The starting design was a nanobody modelled against a bacterial multi-ubiquitin domain-containing protein, lying across a strand, a helix and the amino terminus of its target.

Target sequence: MPKNHKFKIDNIGYEWPNQFITGKEVREVGPGIPESMDLFLKISGQPGKLVELDERIDLGQPGIEKFYTQESSSDAGNI

Starting nanobody, numbered sequentially rather than by an antibody scheme: EVQLVESGGGLVQAGGSLRLSCAASGFTDSRNIRTWYRQAPGKEREWVAAILSSGLPSYADSVKGRFTISRDNSKNTVYLQMNSLKPEDTAVYYCNVLYPPSPGKFDQYWGQGTQVTVSS

Computed backbone of the complex, before any changes:
């Protein structure tokens, strides 16, 4: 039987049917991550990495901890 | 109770097209991932395509550009348009729904499958 892959976004758990997921799919698997928010991936022992919309993430790779969101820094007037 | 019924399978020549349907009933939360899988004789069941409640589709590499998943929420039905079929697409096709009955936990339900046979 194929196994779903599990991951978290901002501490909320999700499941995905494929080993690979795109940034756009991550943004839409839940209630929706708006364009004003950047999406990051945290892997053990590494700084958080910005995830681009068309980037493919291997959910089976070792050390995946979570995805998380932050307001885009390029709009620096937001505090 | 959740029920999924596939239809639209059949015999088709290579290069041809088929459209599969998956009618669903018995769940109250529209937030779900609707998915097609397939299983060829002697092989493991493999993922083919998914469509999110947002309408965003996702495809396995082996079917990209040839298959299109879509959904009709008024009929609670998901479709798989299969074009440019190859003998390698021969399989039983299963639909699946993954939905969250509670926060952070998902339930999964399967249909009984529909046979697709592609002759060379």
């Amino acid at each position: 039987m194929p196994k779903n892959h599990k991951f978290k976004i901002d501490n909320i758990g999700y499941e995905w049917p494929n080993q690979f997921i795109t940034g756009k799919e991550v943004r839409e698997v839940g209630p929706g991550i708006p364009e004003s928010m950047d999406l990051f991936l945290k892997i053990s022992g590494q700084p958080g990495k910005l995830v681009e919309l068309d980037e493919r993430i291997d959910l089976g790779q070792p050390g995946i901890e979570k995805f998380y969101t932050q307001e885009s820094s390029s709009d620096a007037g937001n505090i | 109770e959740v029920q999924l019924v596939e239809s639209g399978g059949g015999l088709v020549q290579a290069g041809g097209s088929l459209r599969l349907s998956c009618a669903a009933s018995g769940f109250t939360d529209s937030r779900n991932i609707r998915t097609w899988y397939r299983q060829a004789p002697g092989k493991e069941r493999e993922w083919v395509a998914a469509i999110l409640s947002s309408g965003l589709p996702s495809y396995a590499d082996s079917v990209k550009g040839r298959f299109t998943i879509s959904r009709d929420n008024s009929k609670n039905t998901v479709y798989l348009q299969m074009n440019s079929l190859k003998p390698e697409d021969t399989a039983v096709y299963y639909c699946n729904v993954l939905y969250p009955p509670s926060p952070g936990k998902f339930d999964q339900y399967w249909g009984q499958g529909t046979q697709v046979t592609v002759s060379s």

The structures and binding changes described here were predicted by computation, not observed in experiments.

The binder's Ile33 in CDR1 and Leu52 and Ser58 in CDR2 gathered around the target's Trp16. CDR2 also lay along the target helix bearing Lys24, Glu25, Glu28 and Val29, while CDR3 reached the target's Tyr14 and Glu15. The framework covered the target's Met1, Pro2, Pro17 and Asn18 and formed a salt bridge from its own Asp61 to the target's Arg56. Each mutant was made from the best design so far, called the parent, and all mutations were in the binder.

The first mutant, I33L/L52N/S58Y, changed all three residues around the target's Trp16. Leu52 had also touched the target's Glu28 and Val29, and Ser58 had hydrogen-bonded to its Glu25. With these mutations, the binder was predicted to bind far less readily. No reliable pose emerged, so lost hydrophobic packing and crowding by tyrosine were only possible explanations.

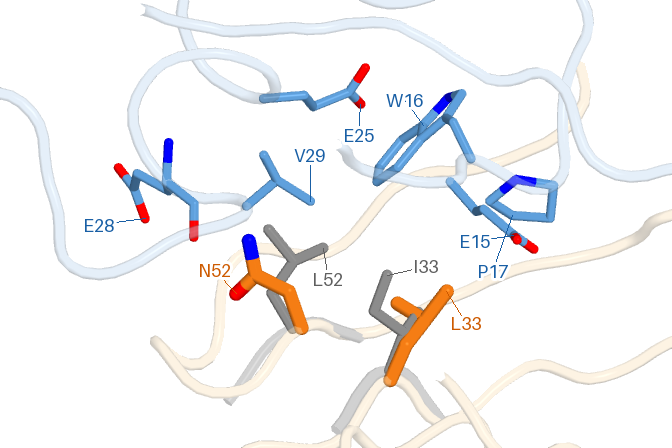
L52N and I33L are laid onto the parent's pose near the target's Trp16, Glu28 and Val29, with old side chains gray, new ones orange and target residues blue. Dashes in these pictures mark polar contacts in a single prediction; the text follows the consensus of the predictions, so the two can differ.

L56Q/F106L altered CDR2's Leu56, which lay against the target's Lys24, Glu25 and Glu28, and CDR3's Phe106, which rested on its Tyr14 and Glu15. In predicted binding, this was a large step backward. The mutant could not be placed with confidence. Both mutations reduced nonpolar surface, but their effects could not be separated.

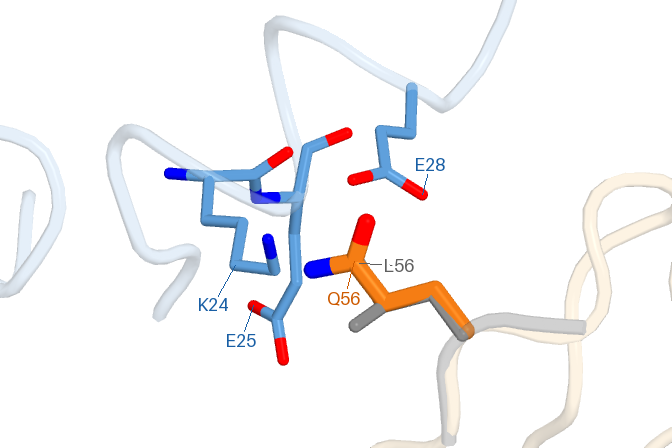
L56Q is superimposed on the parent's pose beside the target's Lys24, Glu25 and Glu28.

S58K replaced the serine that touched the target's Trp16 and hydrogen-bonded to its Glu25. Predicted binding worsened sharply, and the model found no convincing arrangement. Although lysine might have paired with the glutamate, this site probably needed a short side chain that could supply a hydrogen bond in little space.

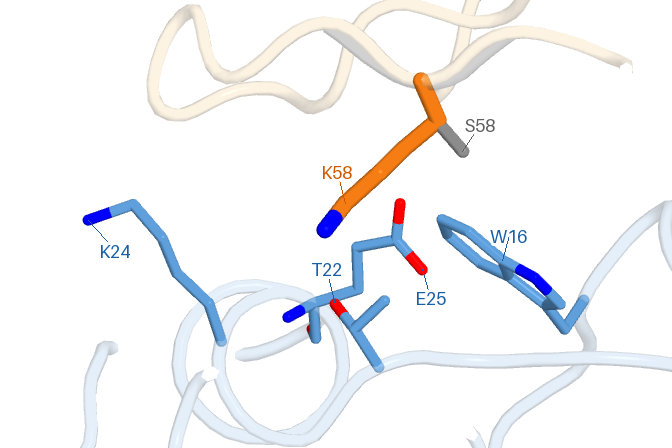
S58K is laid onto the parent's pose among the target's Trp16, Thr22, Lys24 and Glu25.

P100Q changed a CDR3 proline that had no consistent contact with the target. The mutant was expected to bind more strongly and became the parent. Gln100 only grazed the target's Gly13 and Tyr14, while the binder's Ile33 gained packing against the target's Pro17. Removing proline's backbone constraint may have let the loop settle more favorably.

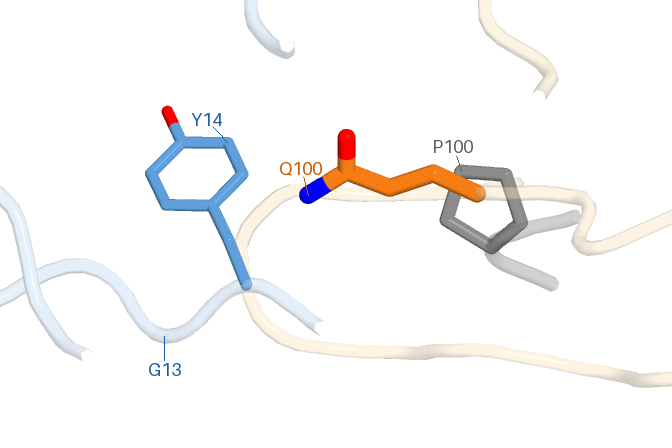
P100Q is shown beside the target's Gly13 and Tyr14.

I33L/S54R/S58E changed Ile33, now on the target's Trp16 and Pro17, and the two serines that hydrogen-bonded to its Glu28 and Glu25. So altered, the binder was predicted to engage the target much less readily, and its position was unresolved. Glu58 would have faced another negative charge at the target's Glu25, although either of the other mutations could also have contributed.

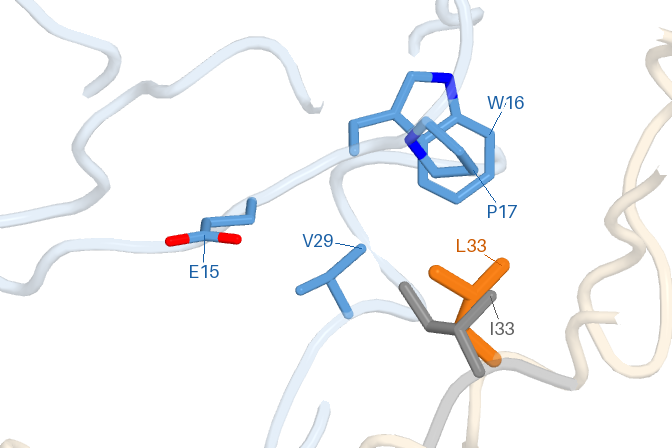
I33L is shown near the target's Glu15, Trp16, Pro17 and Val29.

T35S/L98I/Q100W combined changes to Thr35, which brushed the target's Pro17, Leu98, which packed against its Glu15, and Gln100, at the edge of its Gly13 and Tyr14. For predicted binding, this was a step backward. Ser35 kept its light contact, but Ile98 merely grazed the target's Asn4 and Trp100 its Val29. The binder's Ile33 and Leu52 gained packing on the target's Val29, and its Pro103 on the target's Ile12, which apparently did not make up for the lost contact at position 98.

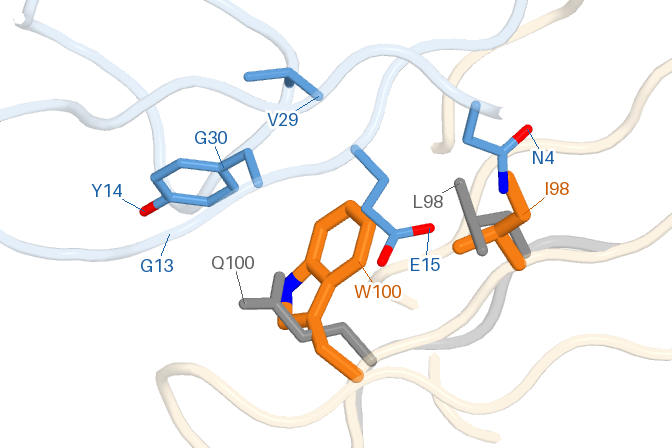
Q100W and L98I are shown with the target's Asn4, Tyr14, Glu15 and Val29.

I33R/G104K put positive charges in place of Ile33, on the target's Trp16 and Pro17, and Gly104, which skimmed its Ile12 and Gly13. Computed binding deteriorated greatly, leaving no trustworthy pose. A long, charged arginine was plausibly a poor fit against the target's nonpolar rings, though it was not tested alone.

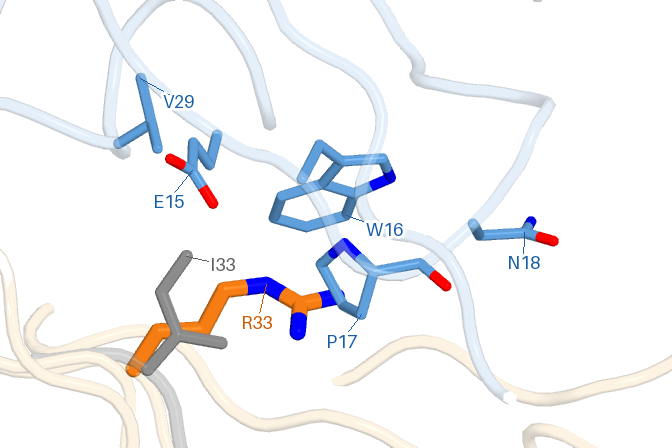
I33R is superimposed on the parent's pose near the target's Trp16, Pro17 and Val29.

F106R replaced the ring lying over the target's Gly13, Tyr14 and Glu15. This mutant was predicted to bind more weakly than the parent. Arg106 kept only the contact with Glu15, now including a salt bridge, and the binder's Gln100 gained packing and a backbone hydrogen bond with that same glutamate. The ion pair perhaps failed to repay the cost of stripping water from the charges.

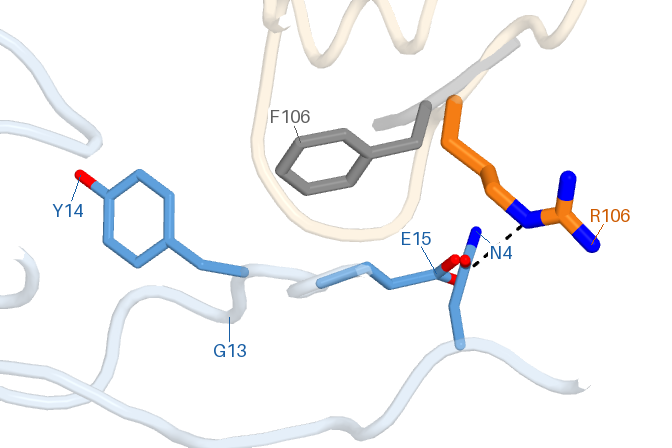
F106R is shown beside the target's Gly13, Tyr14 and Glu15.

R31I/G104D changed CDR1's Arg31, which leaned on the target's Gly30 and Pro31, and Gly104, barely in reach of its Ile12 and Gly13. The binder was now predicted to bind more readily, and both mutations were carried forward. Ile31 preserved the packing with a nonpolar side chain suited to proline, while Asp104 and Gln100 hydrogen-bonded to the backbone of the target's Gly13. Gln100 also packed against the target's Tyr14, and Ser54 against its Glu28. Either mutation could have supplied the gain.

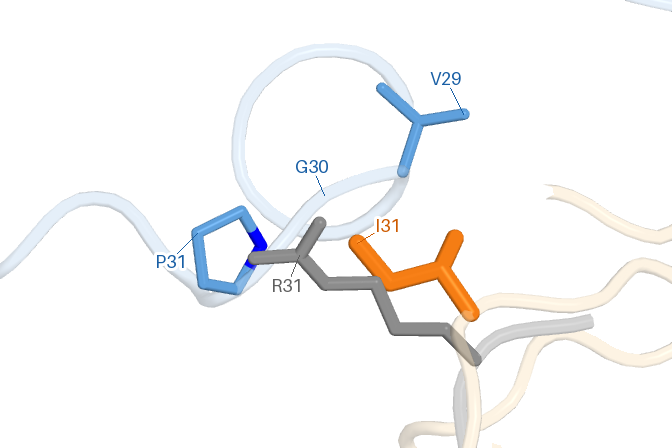
R31I is shown against the target's Val29, Gly30 and Pro31.

L98K introduced a charge at the CDR3 leucine that packed against the target's Glu15. In modelled binding, it fell far behind the parent, and no dependable pose was found. The position probably called for nonpolar packing, despite the acidic neighbor.

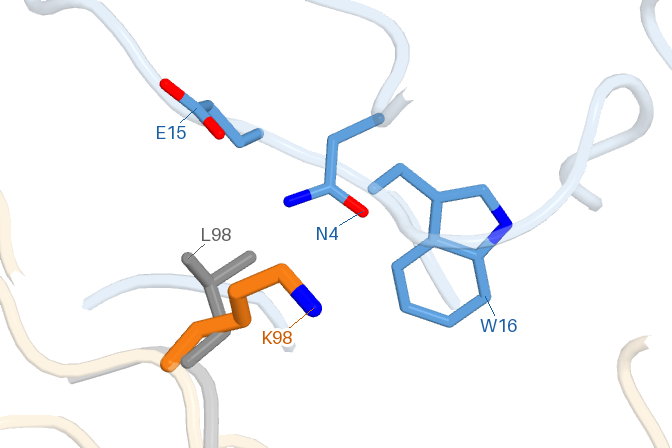
L98K is laid onto the parent's pose near the target's Asn4, Glu15 and Trp16.

L52F/L56I changed two CDR2 leucines, the first touching the target's Trp16 and Glu28 and the second its Lys24, Glu25 and Glu28. Predicted binding worsened greatly. Phe52 reached additionally to the target's Glu25 and Val29, whereas Ile56 lost Glu25. The binder's Ile33 and Ser54 also lost packing on the target's Pro17 and Glu28, respectively, suggesting that the new shapes disturbed their neighbors.

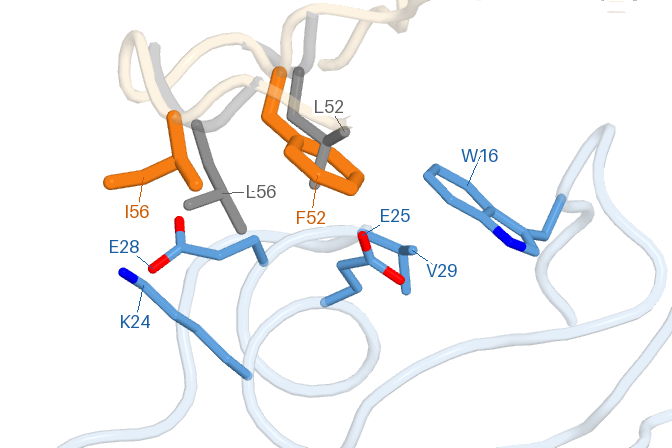
L52F and L56I are shown with the target's Trp16, Lys24, Glu25, Glu28 and Val29.

P101V replaced another CDR3 proline with no steady target contact. The mutant was expected to bind about as well as the parent, which was retained. Val101 likewise found no lasting partner. The binder's Leu52 gained contact with the target's Val29, while Gln100 lost its hold on the target's Gly13 and Tyr14, and Phe106 on Gly13. These shifts evidently had little net effect.

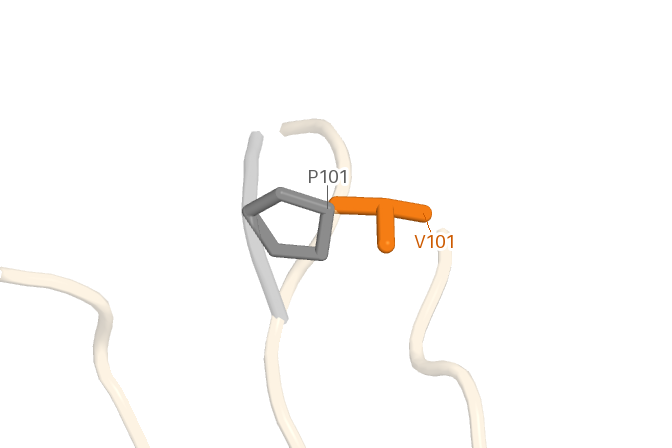
P101V is shown with no target residue close enough to be drawn.

L56G/P103A trimmed Leu56, on the target's helix, and CDR3's Pro103, which packed against the target's Ile12. The trimmed binder was predicted to bind far less readily. Gly56 scarcely reached the target's Glu28 and Ala103 only brushed Ile12, although Leu52 gained the target's Val29. The loss of packing at both sites was the likely cause.

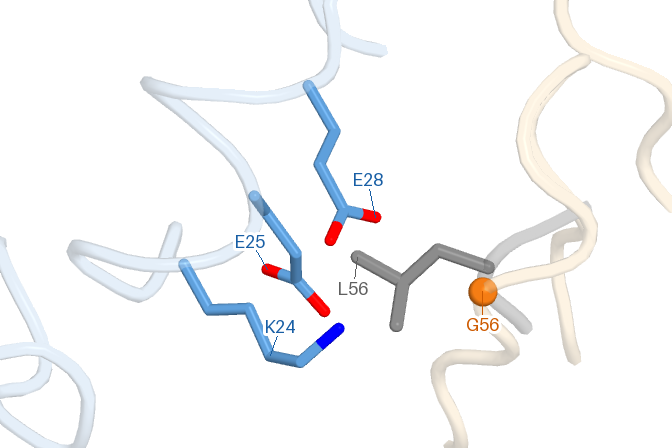
L56G is shown beside the target's Lys24, Glu25 and Glu28.

L52F was then made alone, enlarging the leucine against the target's Trp16 and Glu28. For predicted binding, it was a major setback. The ring again added contacts with the target's Glu25 and Val29, and Ile33 and Ser54 lost the same packing as in L52F/L56I. Phenylalanine was thus sufficient for the damage, probably by wedging neighboring residues away from the target.

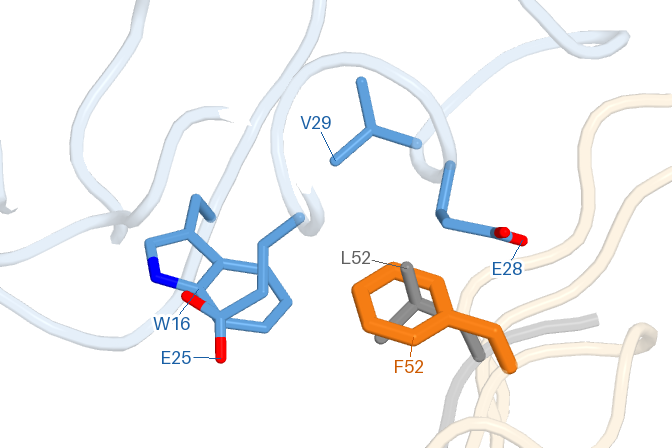
L52F is shown among the target's Trp16, Glu25, Glu28 and Val29.

I33G/P103S removed the side chain touching the target's Trp16 and Pro17 and replaced the proline on its Ile12. Computed binding declined steeply, with no credible pose to inspect. Glycine may have left a cavity beside Trp16, but the serine's share was unknown.

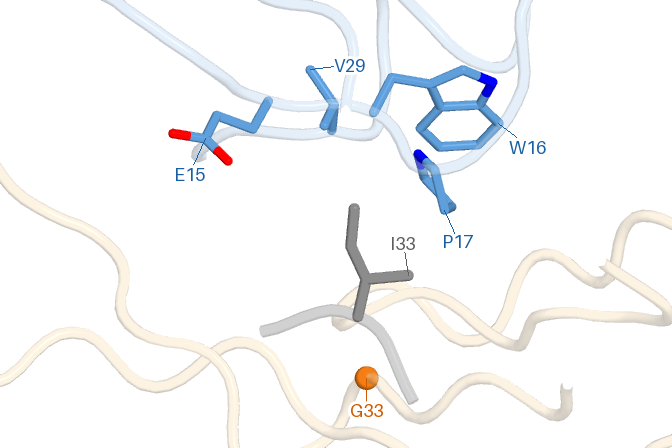
I33G is superimposed on the parent's pose near the target's Trp16, Pro17 and Val29.

F106I/D107P/Q108E rewrote the end of CDR3. Phe106 had covered the target's Gly13, Tyr14 and Glu15, Asp107 had no regular partner, and Gln108 had hydrogen-bonded to the target's Asn4. The mutant was expected to bind more strongly and became the parent. Ile106 packed on the target's Glu15 and Glu108 on its Met1, while Pro107 made no steady contact.

Elsewhere, the binder's Tyr37 took over hydrogen bonding to Asn4, and Thr35 replaced Ile33 against the target's Pro17. Gln100 and Asp104 lost their bonds to the target's Gly13, but Gln100 gained one to the backbone of Glu15. Proline may have helped reshape the loop, although no single mutation could be credited.

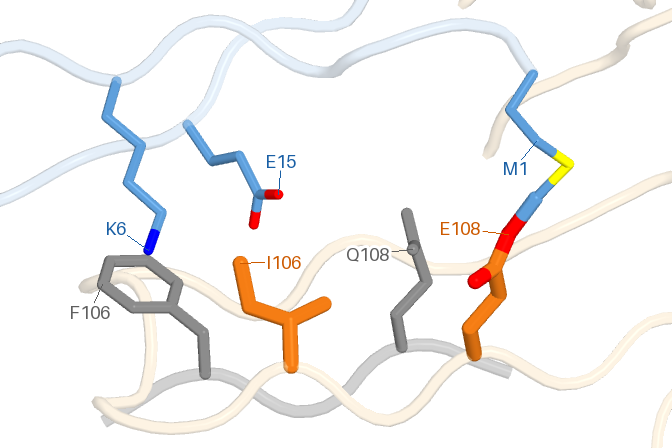
F106I and Q108E are shown near the target's Met1, Lys6 and Glu15, with the earlier binder laid onto the new pose.

L56K placed a lysine where leucine spanned the target's Lys24, Glu25 and Glu28. With it, the binder was predicted to bind much less readily. Lys56 packed only against the target's Lys24, bringing like charges together. Ser54 lost packing on the target's Glu28, and Gln100 on its Glu15 and Val29. Charge repulsion probably compounded the loss of leucine's fit along the helix.

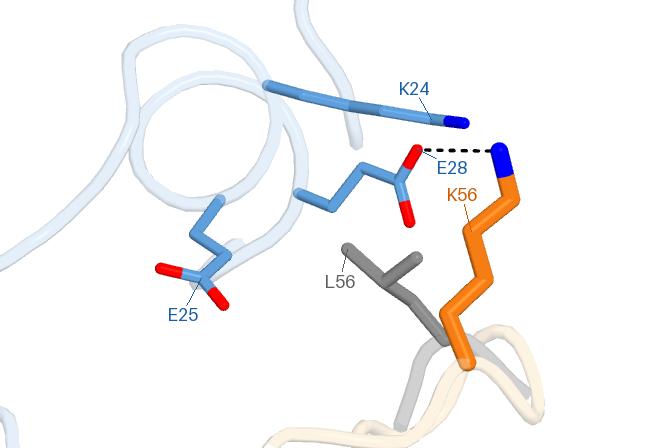
L56K is shown beside the target's Lys24, Glu25 and Glu28.

The best design overall therefore carried R31I/P100Q/G104D/F106I/D107P/Q108E. It had a confidently modelled interface and was predicted to bind far better than the starting nanobody.

Final sequence: EVQLVESGGGLVQAGGSLRLSCAASGFTDSINIRTWYRQAPGKEREWVAAILSSGLPSYADSVKGRFTISRDNSKNTVYLQMNSLKPEDTAVYYCNVLYQPSPDKIPEYWGQGTQVTVSS

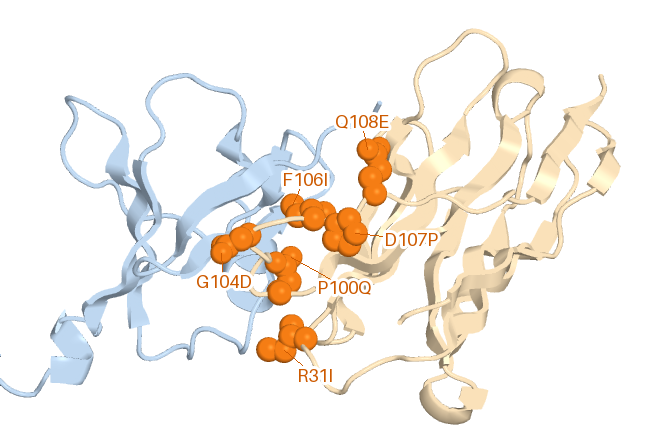
The final complex is shown with the target pale blue, the binder pale orange and side chains that differ from the start as orange spheres.

For this target, the predictions favored a closely fitted core around its Trp16 and adjacent helix. In the binder, this meant aliphatic Ile33, Leu52 and Leu56, with small hydroxyl side chains at 54 and 58 to hydrogen-bond to the target's Glu28 and Glu25. Every mutant that touched this group fared much worse, although only positions 52, 56 and 58 were tested singly. The binder's Tyr37, Arg45, Trp47 and Asp61 supplied framework contacts throughout the final interface but were never varied.

The predicted gains came from around that core, mainly in CDR3. The favored combination had the binder's Ile31 on the target's Pro31, Leu98 on its Asn4 and Pro17, Gln100 packing and hydrogen-bonding along its Tyr14 and Glu15, and nonpolar Ile106 against Glu15. The predictions argued against enlarging binder position 52 to phenylalanine, and against lysine at 56, 58 or 98 or arginine at 106. Even beside the target's glutamates, they favored preserving the fit over adding an opposite charge.